Side-chain replacements in a minibinder against a GNAT family acetyltransferase

The target was an acetyltransferase (GNAT) family protein from Glycomycetaceae.

Target sequence: MTLTTWYFEMRDRVGLNPAKAPAEPVSLVRAEIPSTAFSRFLYTAVGGDWNWTDRLVWSEAEWRAYLERPGVETWVGYVRGTPIGFAELDGTSPHEVELAYFGLLPDFIGRGFGGHLLTEAIAKAWTLHTRWPAIESPQRVWGHTCTDDSPVALRNYESRGFRVYRTEES

Starting binder sequence: MATAEIKIDEDYGIADVIVRVNGRYMKFVVMLKDEEGRPKSTKELLEDAAKKLSLVIGEEETKREFYPVVEAAR

Co-folded model of the target and the binder:
């Protein structure tokens, strides 16, 4: 089985193409207090069907060290108080923000939330510097996805204005 | 053949080790100092990442694909 990984980027915030807002309002809330238990939950609950594996082997100390860095942000979408998905932003590299993880909890896939939550996450990535005094305005937002992820993931990223700049295959 | 990139974060005492192997992108957080408080070499950081990679892809594949990267480090 061949694994393909696409790396995508956006180099100008005006390139963001917003998705249609869903009928039910989504509240996007930053988890400002680092919680390793909560981040593990989000990672495993969203990534379980998509073979997300690298963080499964992170220790408690490693999770805490990562989450406590300035520029690491966890944004959670809620509908009527229920979490529906999350995005994790990593602004710790100069001049860029990585969309490190993004996805919906299984019960919310295919209900019109994914494009909107992604739109909101990209907007937060472009404004990350406004929340962290030592971080400069980003010149690019980037991420990656692979054939183990949802079959519509790449299309969702491209629909928001991301462009693939690198492809790797096993 | 795998590649590795190391991003040091001195203020937080960690490094990100970014591993690309068989088309897969993985990031491992490793501590910059050992249990005795001694700074780790580049090779030691990669050895720590290799231990974690082994839990993901198995010892045989890690040895075949990633240990050449580890052994090339100083």
């Amino acid at each position: 089985m061949t694994l393909t990984t696409w790396y995508f980027e956006m180099r100008d915030r005006v390139g963001l193409n917003p998705a249609k807002a869903p009928a039910e309002p989504v509240s996007l809330v930053r988890a400002e207090i680092p919680s390793t238990a909560f981040s593990r939950f989000l990672y495993t609950a969203v990534g379980g069907d998509w073979n997300w594996t690298d963080r499964l082997v992170w220790s408690e100390a490693e999770w805490r060290a990562y989450l406590e860095r300035p520029g690491v942000e966890t944004w959670v979408g809620y509908v009527r108080g229920t979490p529906i998905g999350f995005a994790e932003l990593d602004g710790t590299s100069p001049h860029e923000v990585e969309l490190a993880y993004f996805g919906l909890l299984p019960d919310f896939i295919g209900r019109g939330f994914g494009g909107h939550l992604l739109t909101e996450a990209i907007a937060k990535a472009w404004t990350l510097h406004t929340r962290w005094p030592a971080i400069e305005s980003p010149q690019r937002v980037w991420g990656h996805t692979c054939t183990d992820d949802s079959p519509v993931a790449l299309r969702n990223y491209e629909s928001r204005g991301f462009r693939v700049y690198r492809t790797e295959e096993s | 053949m795998a590649t590795a990139e190391i991003k040091i974060d001195e203020d937080y005492g960690i490094a990100d080790v970014i591993v690309r192997v068989n088309g897969r992108y993985m990031k491992f957080v490793v501590m910059l100092k050992d249990e005795e408080g001694r700074p780790k070499s580049t090779k030691e950081l990669l050895e720590d990442a290799a231990k974690k990679l082994s839990l993901v892809i198995g010892e045989e594949e890690t040895k075949r694909e990633f240990y050449p990267v580890v052994e090339a480090a100083r």

All structures and binding effects here were computed rather than measured, and experiments might show otherwise.

1. The predicted effect of the binder replacement K7S was unfavorable relative to the starting design, which remained the parent. K7, on the first strand, had only grazed target S93, and serine made no persistent contact. Elsewhere, binder Y12 gained target E68, while binder M31 lost target A61 and E62. The small local change did not readily explain the result.

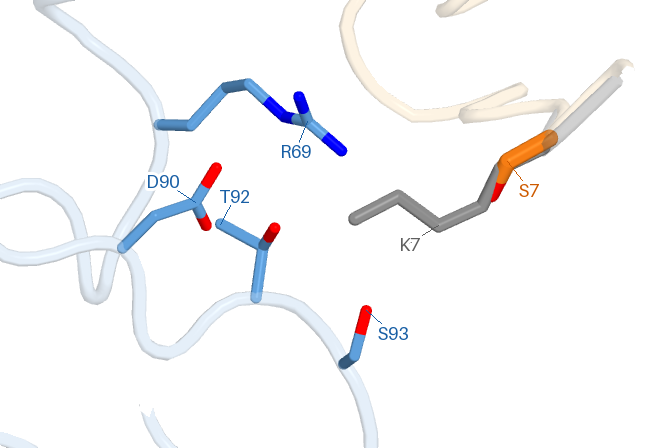
K7S near target R69, T92 and S93, with the old side chain gray, the new one orange and target residues blue. Only one of the repeated predictions is pictured each time, with dashes for its possible hydrogen bonds; the text goes by what most predictions agree on, which may be fewer bonds.

2. R20H was predicted to bind more loosely than the parent. On the second strand, arginine had hydrogen-bonded to target Y7 and formed a salt bridge with target E168, despite lying near target R166. Histidine hydrogen-bonded to both partners and packed against Y7, but this shorter, mostly neutral side chain probably could not make up for the charge pairing.

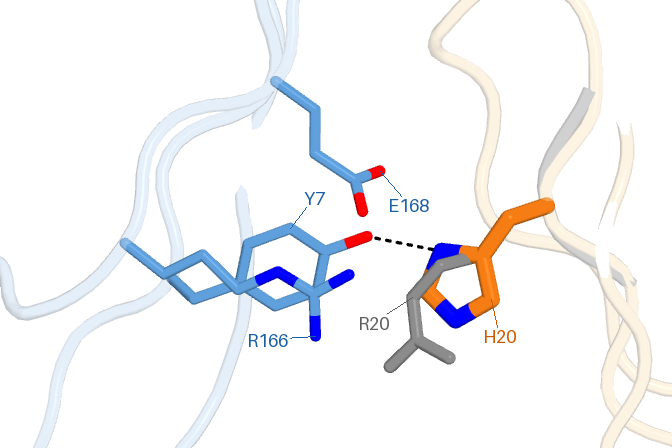
R20H beside target Y7, R166 and E168.

3. In the modelled complex, D16Y with Y25M reduced affinity. Binder position 16 exchanged a salt bridge with target R69 for packing against target W58 and Y66. On the third strand, methionine kept the tyrosine's contacts with target Y7 and H144 but not W142. Salt bridges from binder R20 to target E168 and binder K27 to target D90 also disappeared. Either replacement could have been responsible.

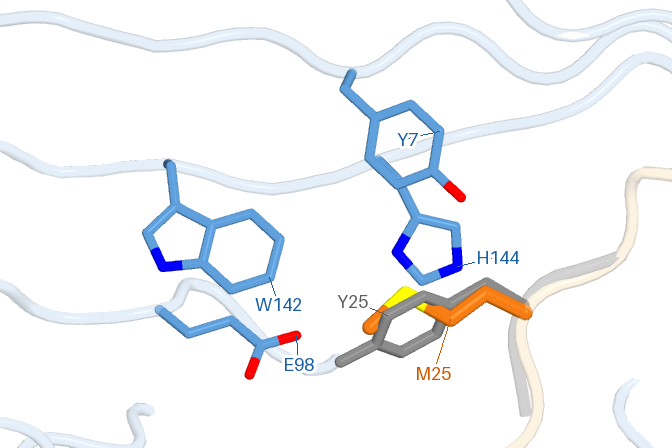
Y25M among target Y7, W142 and H144.

4. The computed effect of K7S with K27W was strongly unfavorable, and the mutant could not be placed reliably on the target. In the parent, third-strand K27 had made backbone hydrogen bonds to target D54 and W58 and salt bridges with target D90 and E98. Because K7S alone cost less, a bulky, uncharged tryptophan at this acidic site probably added to the damage.

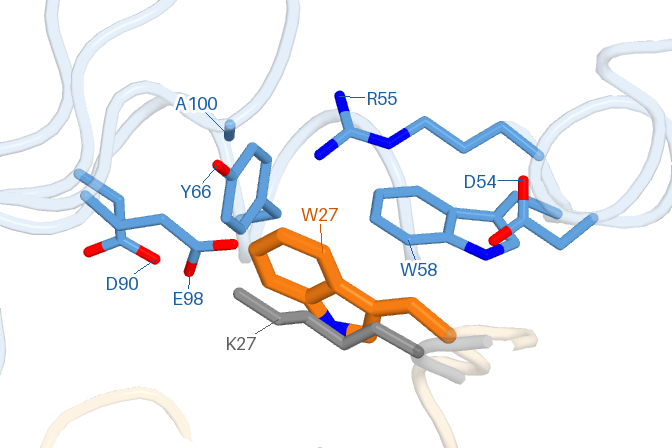
K27W with target D54, W58, D90 and E98.

5. F28I with V29L was expected to give a looser binder than the parent. Isoleucine lost the phenylalanine's packing against target D54 and V57, whereas leucine retained the valine's partners, target W58, E62 and Y66. Neighboring binder K27 lost its backbone hydrogen bonds to the target, suggesting that the pair had shifted the third strand.

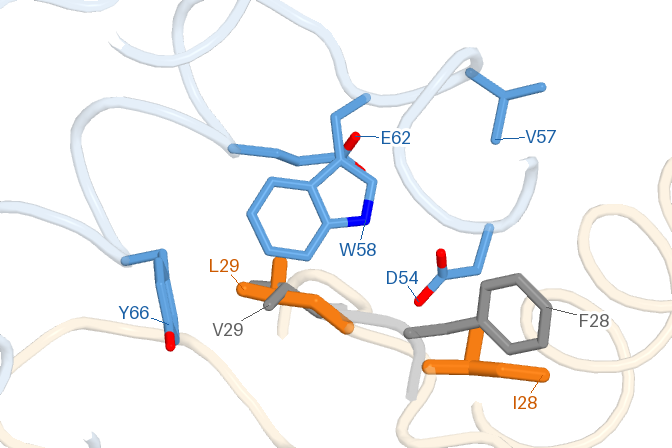
F28I and V29L against target D54, V57, W58, E62 and Y66.

6. I14W with K52F greatly reduced modelled affinity and left the binding geometry uncertain. Second-strand I14 had rested against target A65 and R69. K52, on the binder's first helix, had packed against target V57, hydrogen-bonded to its backbone and paired with target E62. Phenylalanine cannot supply those polar interactions, although crowding by tryptophan may also have contributed.

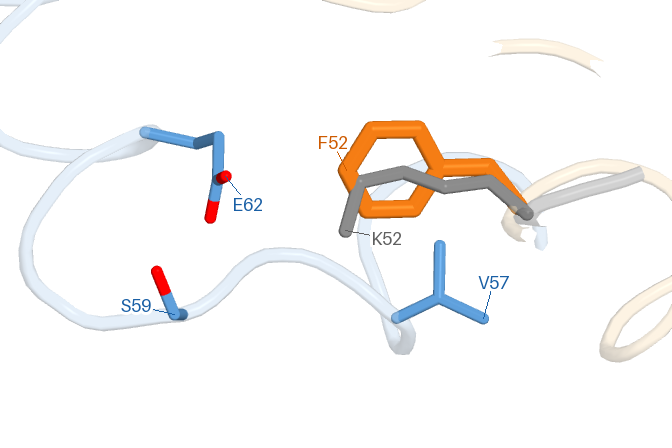
K52F near target V57, S59 and E62.

7. The prediction for R24E with M31E was strongly unfavorable, with no dependable arrangement of the complex. On the parent's third strand, R24 had touched target L3 and formed a salt bridge with target D148, while M31 lay against target A61 and E62. Each replacement would bring a negative charge toward an acidic residue, making repulsion a plausible cause.

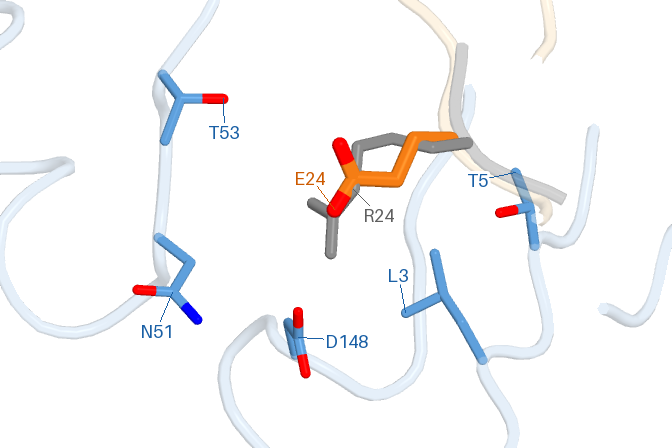
R24E near target L3, T5 and D148.

8. D16W with V29F was predicted to bind far more loosely than the parent, and no trustworthy bound structure emerged. Tryptophan removed the charge that had paired with target R69. Phenylalanine may have been too large for the space that valine occupied against target W58, E62 and Y66, but the effects could not be separated.

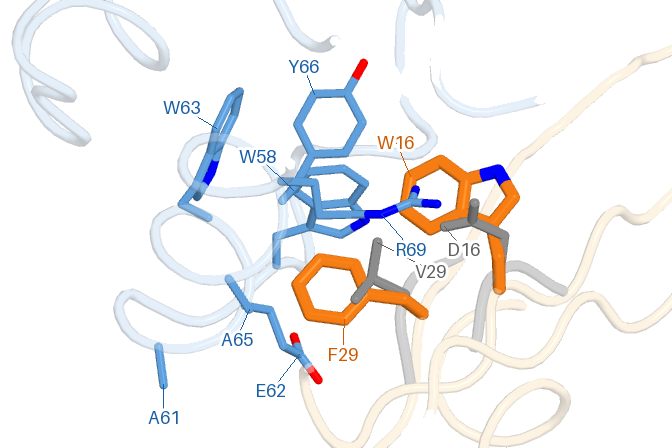
D16W and V29F with target W58, E62, Y66 and R69.

9. In the modelled complex, D9F enhanced affinity, and this mutant became the parent. The first-strand aspartate had formed a salt bridge with target R69; phenylalanine instead packed against target R69 and T92. An aromatic ring can lie along an arginine side chain, and this may have been worth more than a charge pairing that binder D16 already provided. Elsewhere, binder K27 came near the like charge of target R69, and binder K52 lost its packing against target V57.

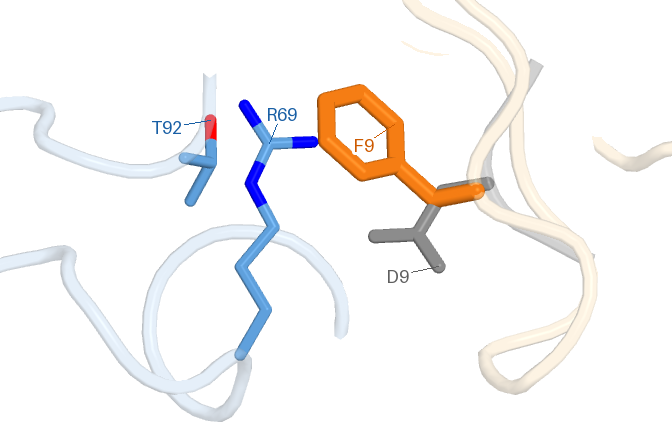
D9F beside target R69 and T92.

10. The computed effect of K52Y with V56E was strongly unfavorable relative to the new parent, and the binder's position was unresolved. On its first helix, K52 had paired with target E62 and V56 had packed against target V57. Removing a positive charge and adding a negative one probably suited this acidic, partly hydrophobic surface poorly.

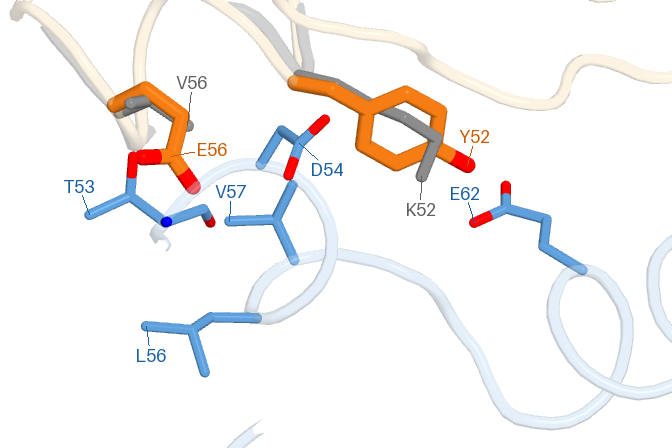
K52Y and V56E, superimposed on the parent's pose, near target D54, V57 and E62.

11. K7R with T62F was expected to loosen binding. In this parent, K7 hydrogen-bonded to target S93; arginine kept that bond and added packing. Binder position 62, on the second helix, had no lasting target contact before or after. Binder K52 also regained its packing against target V57, so the contacts did not explain the decline.

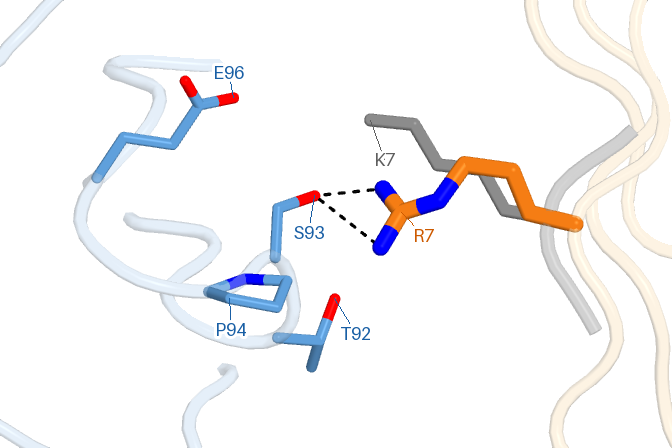
K7R near target T92, S93 and E96.

12. K7G reduced the modelled affinity. Glycine lost the hydrogen bond to target S93 and offered nothing in its place. Its flexibility may also have destabilized the binder's first strand. As with serine, shortening this side chain appeared costly.

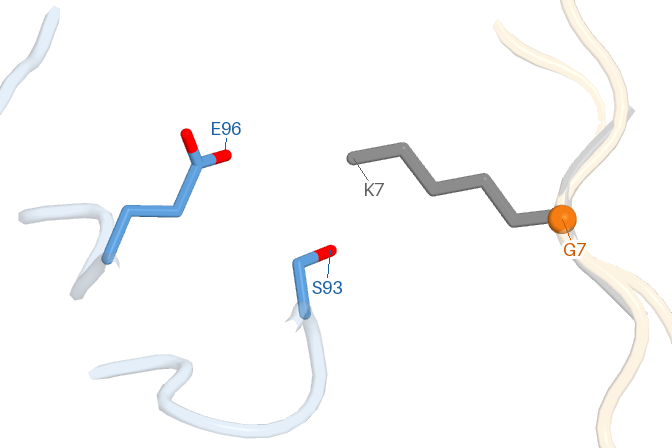
K7G near target S93 and E96.

13. The predicted effect of V29W was strongly unfavorable, and no reliable complex was obtained. Valine had fitted against target W58, E62 and Y66. This single replacement suggested that the site had little room for a large ring, consistent with the earlier mutant containing V29F.

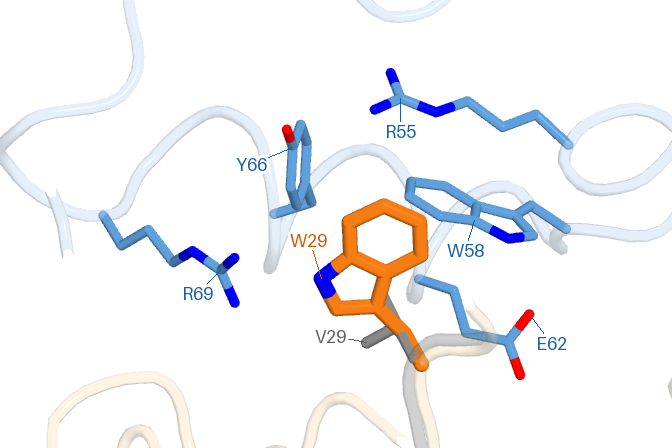
V29W, superimposed on the parent's pose, among target W58, E62 and Y66.

14. G23T with Y25N was predicted to bind about as tightly as the parent and was not carried forward. In the binder's loop, threonine kept the backbone hydrogen bond to target T5, added hydrogen bonds to T5 and the target L3 backbone, and packed against target E168, E169 and S170. Asparagine hydrogen-bonded to target Y7 and still touched H144, but lost W142. Binder K27 and V29 lost target E98 and Y66, respectively. Gains and losses may have cancelled.

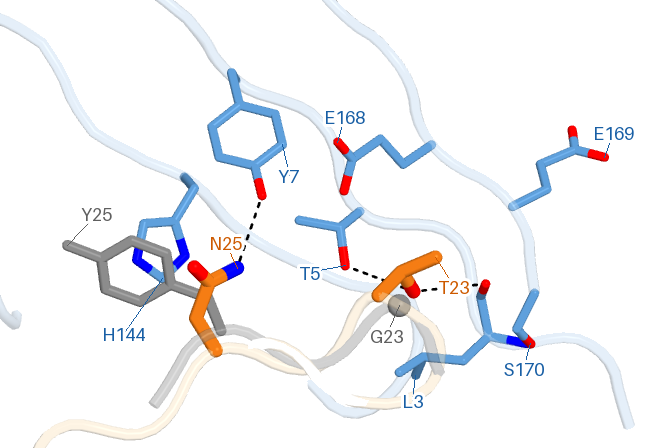
G23T and Y25N with target L3, T5, Y7, H144 and E168.

15. N22G with M31F enhanced modelled affinity, and both replacements entered the parent. Binder loop position 22 only brushed target L3 and S170 in either form. On the third strand, methionine had touched only target A61 in the preceding parent, whereas phenylalanine covered A61, E62 and A65. Binder K52 also regained packing against target V57. Broader coverage of the target helix was a plausible cause, although glycine may have helped by relaxing the turn.

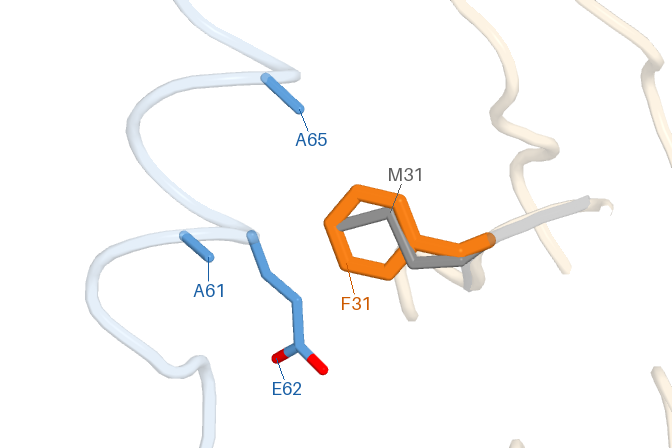
M31F against target A61, E62 and A65.

16. The computed effect of Y12G with V29H was strongly unfavorable. Glycine removed the binder loop's packing against target P70, and nearby binder I14 lost target A65. Histidine still contacted target W58, E62 and Y66, but a polar ring probably suited that largely aromatic site less well than valine. Neither replacement was tested alone.

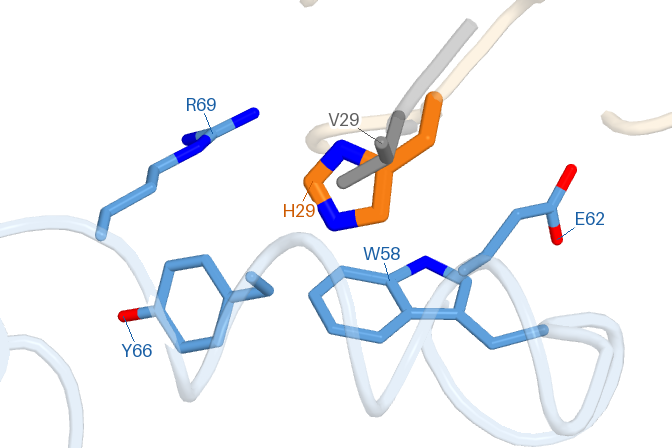
V29H among target W58, E62 and Y66.

17. D16E was expected to make binding neither appreciably tighter nor looser, and the parent was retained. Glutamate preserved both the salt bridge with target R69 and the proximity to negatively charged target D90, although binder F31 lost target A65. With the charge conserved, the extra length appeared to be tolerated.

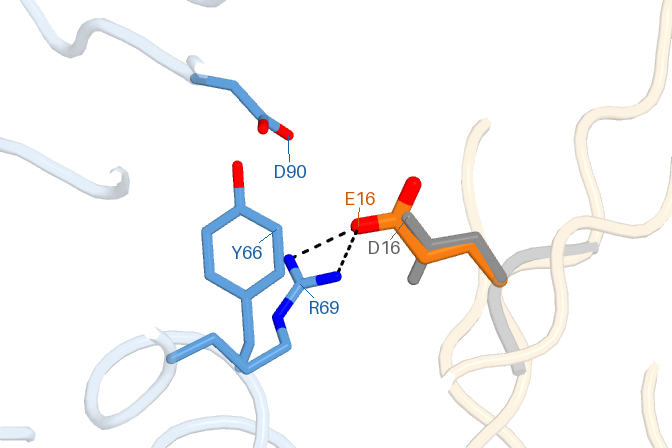
D16E near target Y66, R69 and D90.

The best design carried D9F, N22G and M31F. It was predicted to bind far better than the starting design, and its interface was modelled with confidence.

Final binder sequence: MATAEIKIFEDYGIADVIVRVGGRYMKFVVFLKDEEGRPKSTKELLEDAAKKLSLVIGEEETKREFYPVVEAAR

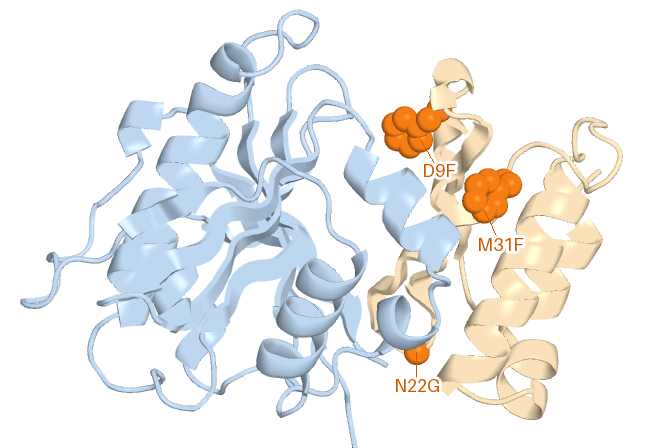
The final complex, with the target pale blue, the binder pale orange and side chains that differ from the start as orange spheres.

Overall, the predictions favored an interface built on the binder's third strand. There, K27 supplied backbone hydrogen bonds and a positive charge for target D90 and E98, F28 covered target D54 and V57, and a small hydrophobic V29 fitted against target W58 and Y66. Aromatic binder residues surrounded this center: F9 against target R69 and T92, Y12 against target P70, Y25 against target Y7, W142 and H144, and F31, adopted together with G22, along the target helix at A61 to A65.

The favored designs also kept binder K7 near target S93, an acidic residue at binder position 16 for target R69, binder R20 near target Y7, and binder K52 for target E62. Aliphatic side chains completed the interface, with binder I14 against target A65 and R69 and binder L55 and V56 against target V57. The predictions most directly disfavored a large ring at binder position 29, a short residue at 7 and histidine at 20. Paired replacements argued less directly against aromatic residues in place of the charges at binder positions 16, 27 and 52, and against new negative charges facing the target's acidic patches.